A nanobody against a Bacillales winged helix-turn-helix protein

The binder covers a largely helical surface on this winged helix-turn-helix domain-containing protein, where hydrophobic side chains mingle with charged ones.

Target: IWPHSEEEDEPSLQLYRLLRSLSEKSRLRILHFLRSEPRTFIEVVRHLGISKGITHDHIFNLRCAGLLNVHVVGETVSTYSLRVERIQQIEQGLFDYLGMNPSRLSIPVNEIV

Starting nanobody: QVQLVESGGGLVQAGGSLRLSCAASGRTSSIDFMGWFRQAQGKEREFVATIDLSDGGTYYTNSVKGRFTISRDDATNTVYLQMNSLKPEDTAIYYCAAIGFSSSSPSRYFPPIHYWGQGTQVTVSS

Structure prediction before any mutation:
């Protein structure tokens, strides 16, 4: 979670930290819920069926991983959406990490992973 | 390119107060969070508090809730940590941190982009 020189964070540690952010069922459910449209905090709470406090912590974790955008509607209502550019970076990063070039493969990414 | 400059550390007696400041300069439009971490002698750096610059939401580690308050000055990209009821166990180097993600410069595999200040020593004597 550090800004770093190349010497401080090896690629495997970077991947490990990202996967830890994703290794939680509620956070995966949040990401899936957001696939079709932005959602408010209350909509996410209702979708998960858990406390506001726990939901807040999950959203914070996903925000820190760069996976969500937040937009404030009016002065007080937060709406969350998937950060598509970050997801694309992660896709490319995984193929680079594994020595794979998606442009040389005709197989969809979901069939490789 | 974001530079973070901390100030306000020092020596204080237990029960006292300090206010840390962190000023951000450079390409600050890419920053999502600003906050504070600390590192005590012989321990790993730990999260203390952060503020989400997009919606003003604040988050604290449990050991500081009710004693520490993070706030921001929207006009100056400056974040403050008000530390009250200080205990000897709060003794640490306090680092300002910023987290942001650039869409135009993905030179690393997976990292969020983090920026760190140089750190400021806070020492709480009994």
């Amino acid at each position: 979670i550090w800004p770093h020189s190349e010497e401080e964070d090896e690629p495997s540690l970077q991947l490990y930290r990202l996967l830890r952010s994703l290794s939680e069922k509620s956070r995966l459910r949040i990401l899936h819920f957001l696939r079709s449209e932005p959602r408010t905090f209350i909509e996410v709470v209702r979708h998960l069926g858990i406390s506001k406090g726990i939901t807040h912590d999950h959203i914070f974790n996903l925000r820190c991983a760069g996976l969500l955008n937040v937009h404030v509607v009016g002065e007080t209502v937060s709406t969350y959406s998937l950060r598509v550019e970050r997801i694309q970076q992660i896709e490319q990063g995984l193929f680079d990490y594994l020595g794979m070039n998606p442009s040389r493969l005709s197989i969809p990414v979901n069939e490789i992973v | 390119q974001v530079q973070l400059v901390e100030s306000g550390g020092g020596l204080v007696q237990a029960g006292g107060s300090l206010r840390l400041s962190c000023a951000a300069s450079g390409r600050t439009s890419s920053i999502d969070f600003m906050g504070w971490f600390r590192q005590a002698q012989g321990k790993e750096r730990e999260f203390v508090a952060t503020i989400d610059l997009s919606d003003g939401g604040t988050y604290y580690t449990n050991s500081v809730k009710g004693r520490f308050t993070i706030s921001r000055d929207d006009a100056t990209n400056t974040v403050y940590l008000q530390m009250n009821s200080l205990k000897p166990e709060d003794t640490a180097i306090y680092y300002c941190a910023a987290i942001g993600f650039s869409s135009s410069s993905p030179s690393r595999y997976f990292p969020p982009i983090h920026y760190w200040g140089q750190g400021t020593q806070v020492t709480v004597s009994s």

All structures, and all judgements of whether binding rises, falls or holds, are computed rather than measured. Numbering is sequential along each chain, with no antibody scheme. Substitutions are made in the running best; residues belong to the binder unless marked as the target's.

Step 1. What's the verdict on S102G+Y109F? In CDR3, S102 grazes target Q89, and Y109 rests on target P11, D96 and Y97. Prediction: neutral, with binding about unchanged. The pose shifts: F109 meets target Q14, L15, G93, L94 and Y97, while F110 loses target L15 and a backbone hydrogen bond. Gains and losses may cancel, and the starting design stays.

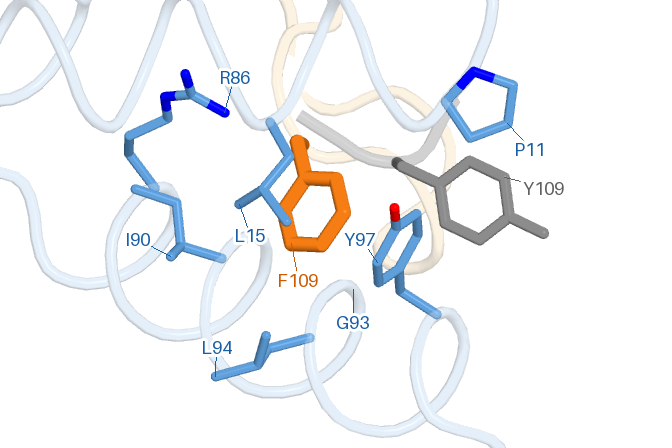
Y109F near target L15, L94 and Y97, with the old side chain gray, the new orange and target residues blue. Throughout, dashed lines are the polar contacts of just the one model drawn; the discussion ignores those that don't recur across predictions.

Step 2. Does F33W+S54T+F110A+H114Y diminish binding? F33 (CDR1) contacts target F60, R63 and C64; S54 (CDR2) brushes target V70. F110 lies among target L15, L18, I90, L94 and Y97, and H114 touches target P3. Prediction: yes, greatly. No reliable pose emerges. Alanine may leave that hydrophobic patch unfilled, though the other substitutions could contribute.

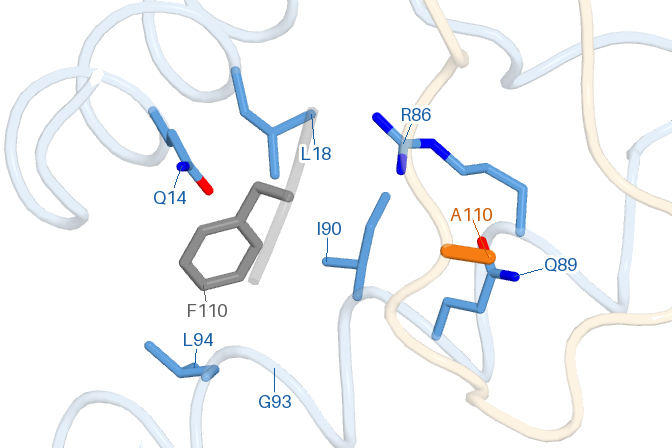
F110A laid onto the earlier pose, near target L18, I90 and L94.

Step 3. How does Y109F+Y115I compare with the running best? Y109 touches target P11, D96 and Y97; Y115, in CDR3, has no lasting contact. Prediction: it probably binds better, and both substitutions are kept. In a shifted pose, F109 settles against target L15, L18, L94 and Y97, its backbone hydrogen-bonding to target Q14 and R86. F110 now lies against target P3, R17, L18 and A65; I115 remains uninvolved. Losing the hydroxyl plausibly suits the leucine-rich patch, but step 1 shows that Y109F alone cannot be assumed sufficient.

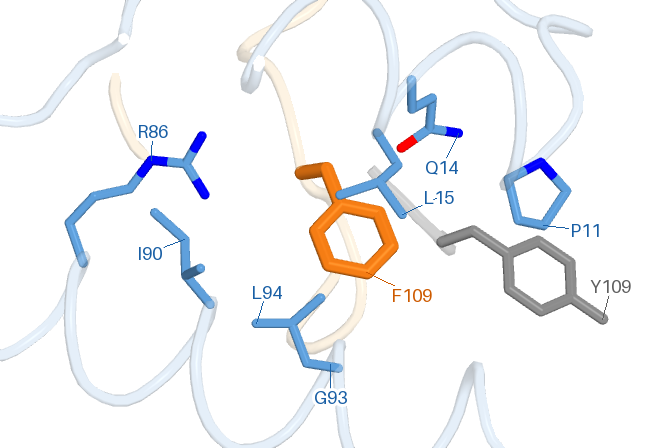
Y109F near target Q14, L15 and L94, with the old binder laid onto the new pose.

Step 4. What's the verdict on T50S+T58N+P106Q? In CDR2, T50 sits against target W2 and F60, while T58 has no stable contact. P106 (CDR3) grazes target Q89. Prediction: unfavourable, with weaker binding. S50 only brushes target F60, and N58 and Q106 find no steady partner. The pose moves and D32's salt bridge to target R63 disappears, which may contribute.

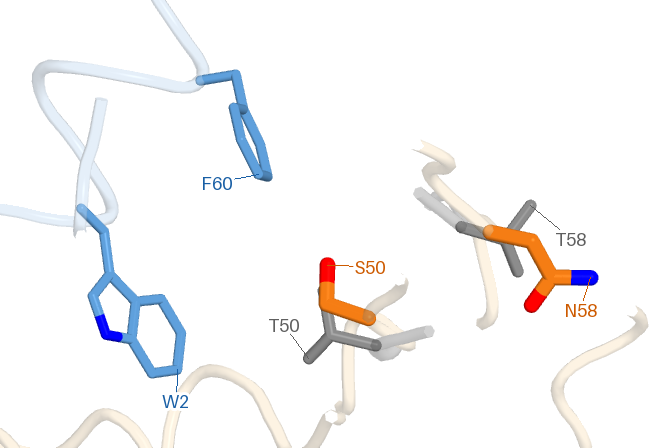
T50S and T58N with target W2 and F60.

Step 5. Is binding diminished with just T58N+P106Q? T58 is again unengaged, and P106 skims target Q89. Prediction: yes, diminished, so the loss does not require T50S. N58 brushes target H56, but the pose shifts and the backbones of S105 and R108 lose hydrogen bonds to target Q89 and R86. Removing proline may loosen CDR3 in this background.

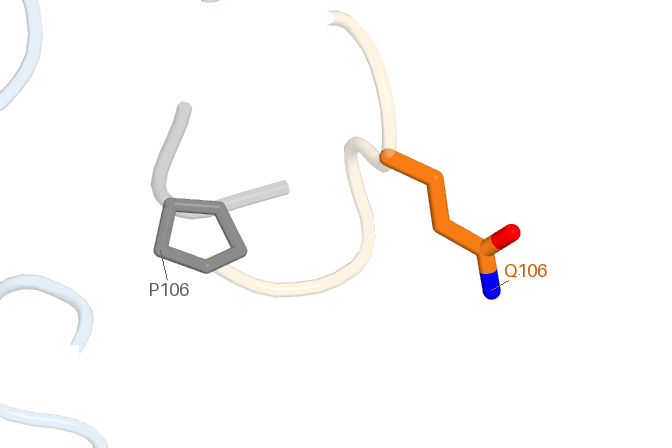
P106Q, with the old binder laid onto the new pose and no target residue close enough to draw.

Step 6. How does T50V+F101H measure up to the running best? T50 contacts target W2 and F60; F101 (CDR3) lies along target R83, E85, R86 and Q89. Prediction: it probably falls far short, with no dependable pose. Smaller, more polar histidine may cover those long side chains poorly, though valine's effect cannot be separated.

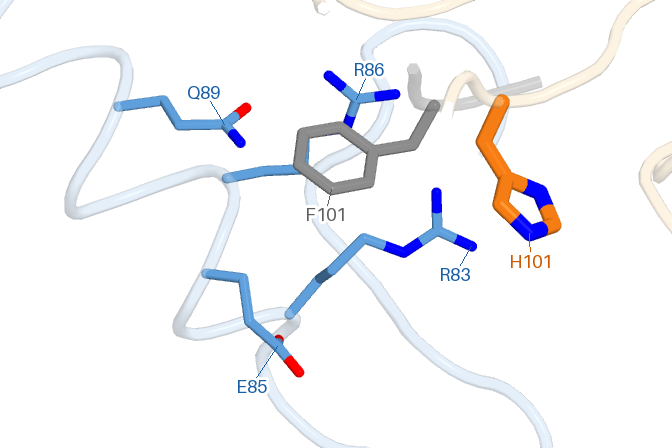
F101H beside target R83, E85, R86 and Q89.

Step 7. What's the verdict on D32N+F33I+F101Q+F110Y? D32 (CDR1) forms salt bridges with target R63 and R83. F33 touches target W2 and F60, F101 target R83 and R86, and F110 target R17 and L18. Prediction: strongly unfavourable. The binder cannot be placed with confidence, perhaps because a charge and two rings vanish together.

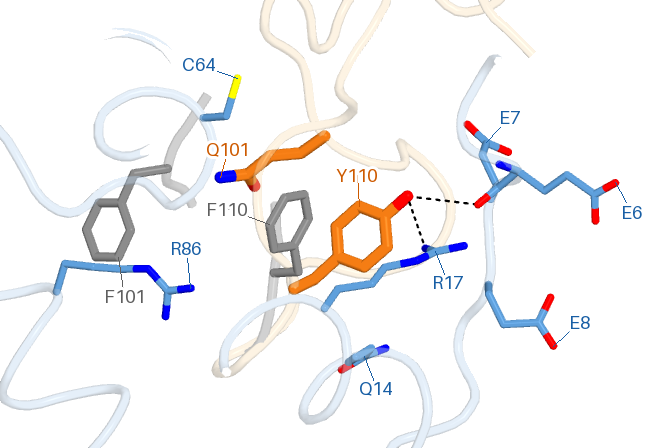
F110Y and F101Q near target Q14, R17, C64 and R86.

Step 8. Does F101H+F109H+F110V+H114R weaken binding? F101 contacts target R86, F109 the leucine-rich patch, F110 target L18 and A65, and H114 target E7. Prediction: yes, severely, leaving no trustworthy pose. CDR3 probably gives up too much hydrophobic surface.

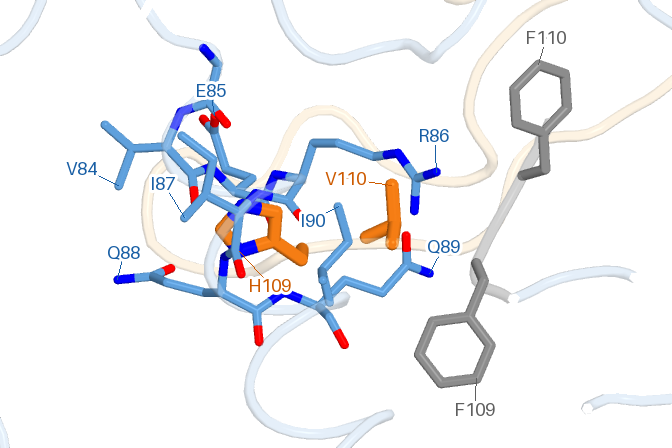
F109H and F110V laid onto the earlier pose, near target R86, Q89 and I90.

Step 9. How does T50S+S54A+G100E+P106Q fare against the running best? T50 touches target W2 and F60. S54 hydrogen-bonds to target R63 and contacts target V70. G100 (CDR3) has no steady partner, and P106 grazes target Q89. Prediction: it probably does better, and all four carry forward. S50 keeps target W2, A54 keeps target V70, and E100 makes no lasting contact. F101 trades target E85 and R86 for target R63, C64 and G66, possibly a better seat for its ring. T50S and P106Q accompanied losses earlier, so context appears to matter.

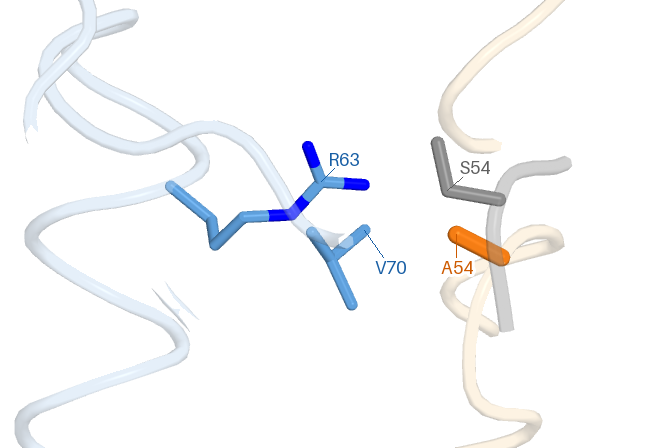
S54A beside target R63 and V70.

Step 10. What's the verdict on T58N+I115Y? T58 now skims target H56, and I115 has no regular contact. Prediction: unfavourable, with much weaker binding. No convincing pose is found, which such marginal contacts do not explain.

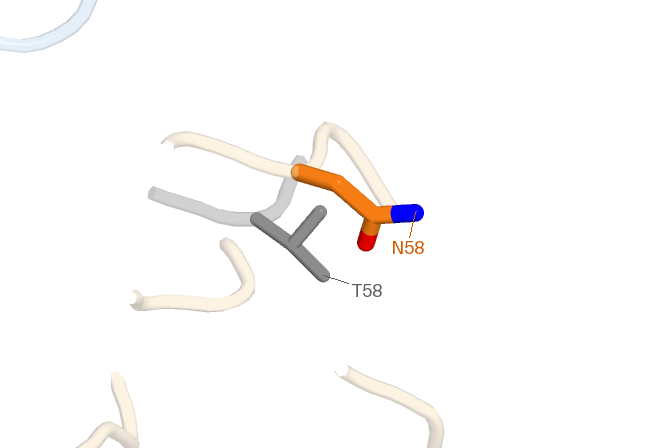
T58N, with no target residue close enough to draw.

Step 11. Is binding reduced in T58N+S107T+I115Y? T58 brushes target H56; S107 and I115, both in CDR3, have no steady partners. Prediction: yes, sharply. The pose is again uncertain, so adding threonine's methyl group does not rescue the previous pair.

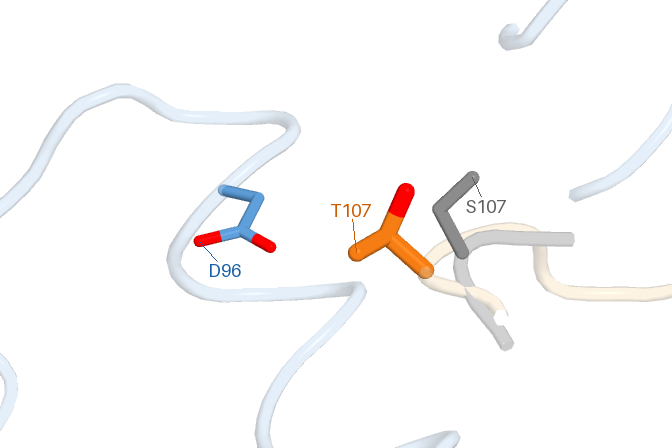
S107T near target D96.

Step 12. How does Q106D+R108D+F110G compare with the running best? Q106 grazes target Q89. R108 hydrogen-bonds to target S5 and the backbone of target E6 and E7. F110 nestles among target P3, R17, L18 and A65. Prediction: it probably binds far worse, with no reliable pose. Aspartate may be repelled by the acidic stretch, while glycine removes a ring and adds flexibility.

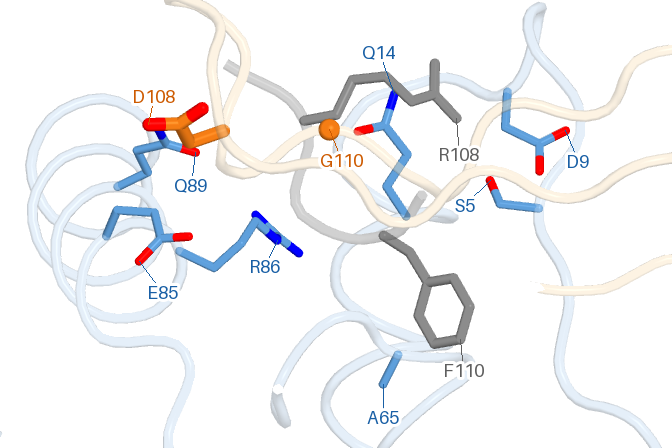
F110G and R108D laid onto the earlier pose, near target S5, Q14, A65 and R86.

Step 13. What's the verdict on Y59W+I99S+F109L+F110Y? Y59 (CDR2) hydrogen-bonds to target H56 and contacts target F60; I99 (CDR3) touches target W2. F109 and F110 both adjoin target L18. Prediction: very unfavourable, and the pose is unresolved. Even these mostly conservative replacements may spoil a close fit, though none can be singled out.

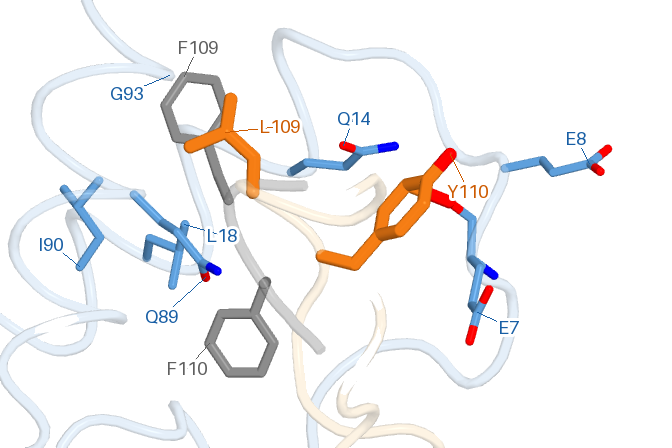
F109L and F110Y near target Q14, L18, I90 and G93.

Step 14. Is binding diminished in T58N+H114S+I115Y? T58 skims target H56, H114 skims target E7, and I115 has no lasting contact. Prediction: no, it is greatly enhanced, and this becomes the running best. N58 makes a backbone hydrogen bond with target H56, and Y59 gains target D57. Only H114S separates this variant from step 10, so it is decisive in this background. Neither S114 nor Y115 holds a target contact; an indirect effect on CDR3's shape is one possibility.

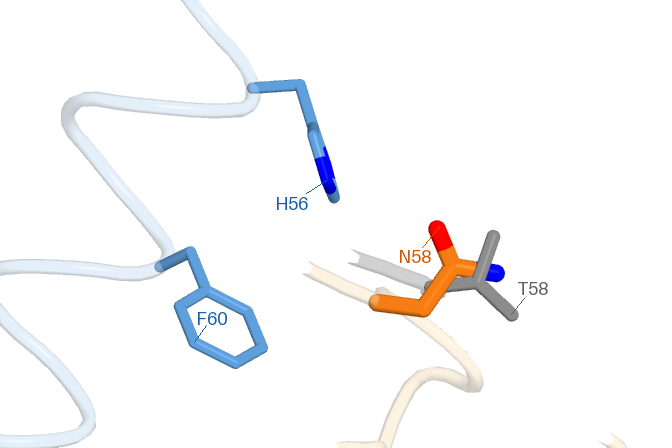
T58N beside target H56 and F60.

Step 15. How does S50D+F109W stand against the running best? S50 touches target W2; F109 covers the leucine-rich patch, with backbone hydrogen bonds to target Q14 and R86. Prediction: it probably binds far worse. D50 hydrogen-bonds to target W2 and reaches target F60. W109 adds target P11 and I90 but loses the bond to target Q14, and F110 loses target L18. Despite the added contacts, a charge among aromatic rings or an oversized tryptophan may be costly.

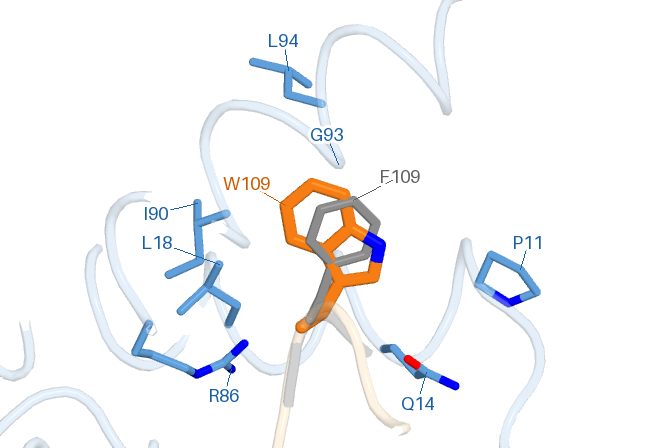
F109W among target P11, Q14, L18, I90 and L94.

Step 16. What's the verdict on D52Q+Q106S+F110D? D52 (CDR2) forms a salt bridge with target R63, Q106 contacts target Q89, and F110 rests on target P3, R17, L18 and A65. Prediction: heavily unfavourable, with no credible pose. Losing the ion pair and placing a charge in a largely nonpolar site could both hurt.

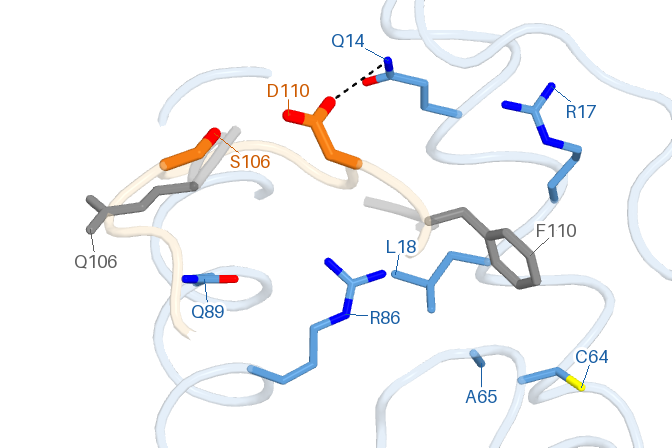
F110D and Q106S near target R17, L18, A65 and Q89.

The overall best comes from step 14, and is predicted with a confident interface to bind far better than the start. It carries T50S+S54A+T58N+G100E+P106Q+Y109F+H114S, with Y115 restored.

Final nanobody: QVQLVESGGGLVQAGGSLRLSCAASGRTSSIDFMGWFRQAQGKEREFVASIDLADGGNYYTNSVKGRFTISRDDATNTVYLQMNSLKPEDTAIYYCAAIEFSSSSQSRFFPPISYWGQGTQVTVSS

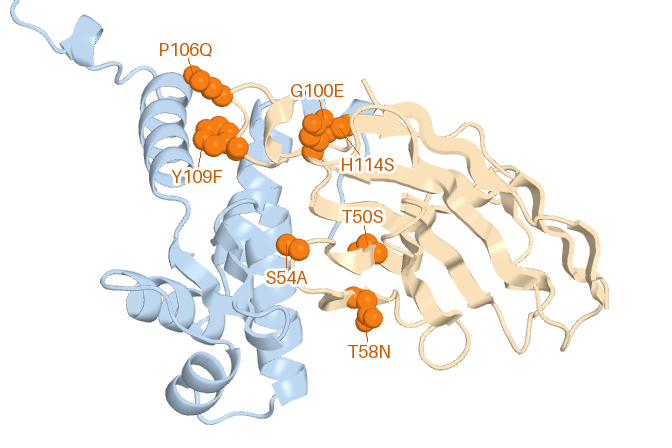
The final complex, with the target pale blue, the binder pale orange and side chains differing from the start as orange spheres.

What does this target want? The predictions favor phenylalanines in CDR3: F109 against target L15, L18, L94 and Y97, F110 against target P3, R17, L18 and A65, and F101 against target R63, G66 and R83. Aromatic F33 and Y59 cover target F60, while framework F37 and F47 join small, neutral S50 at target W2. The favored polar residues are acidic D52 for target R63, D55 for target Y80, and R108 beside target Q14. Serine at 114 is preferred to histidine when N58 and Y115 are present.

The predictions argue against replacing F33, F101, F109 or F110, even with other aromatics, and against aspartate at 50, 108 or 110. Those substitutions all came in combinations, so the case against each remains an inference.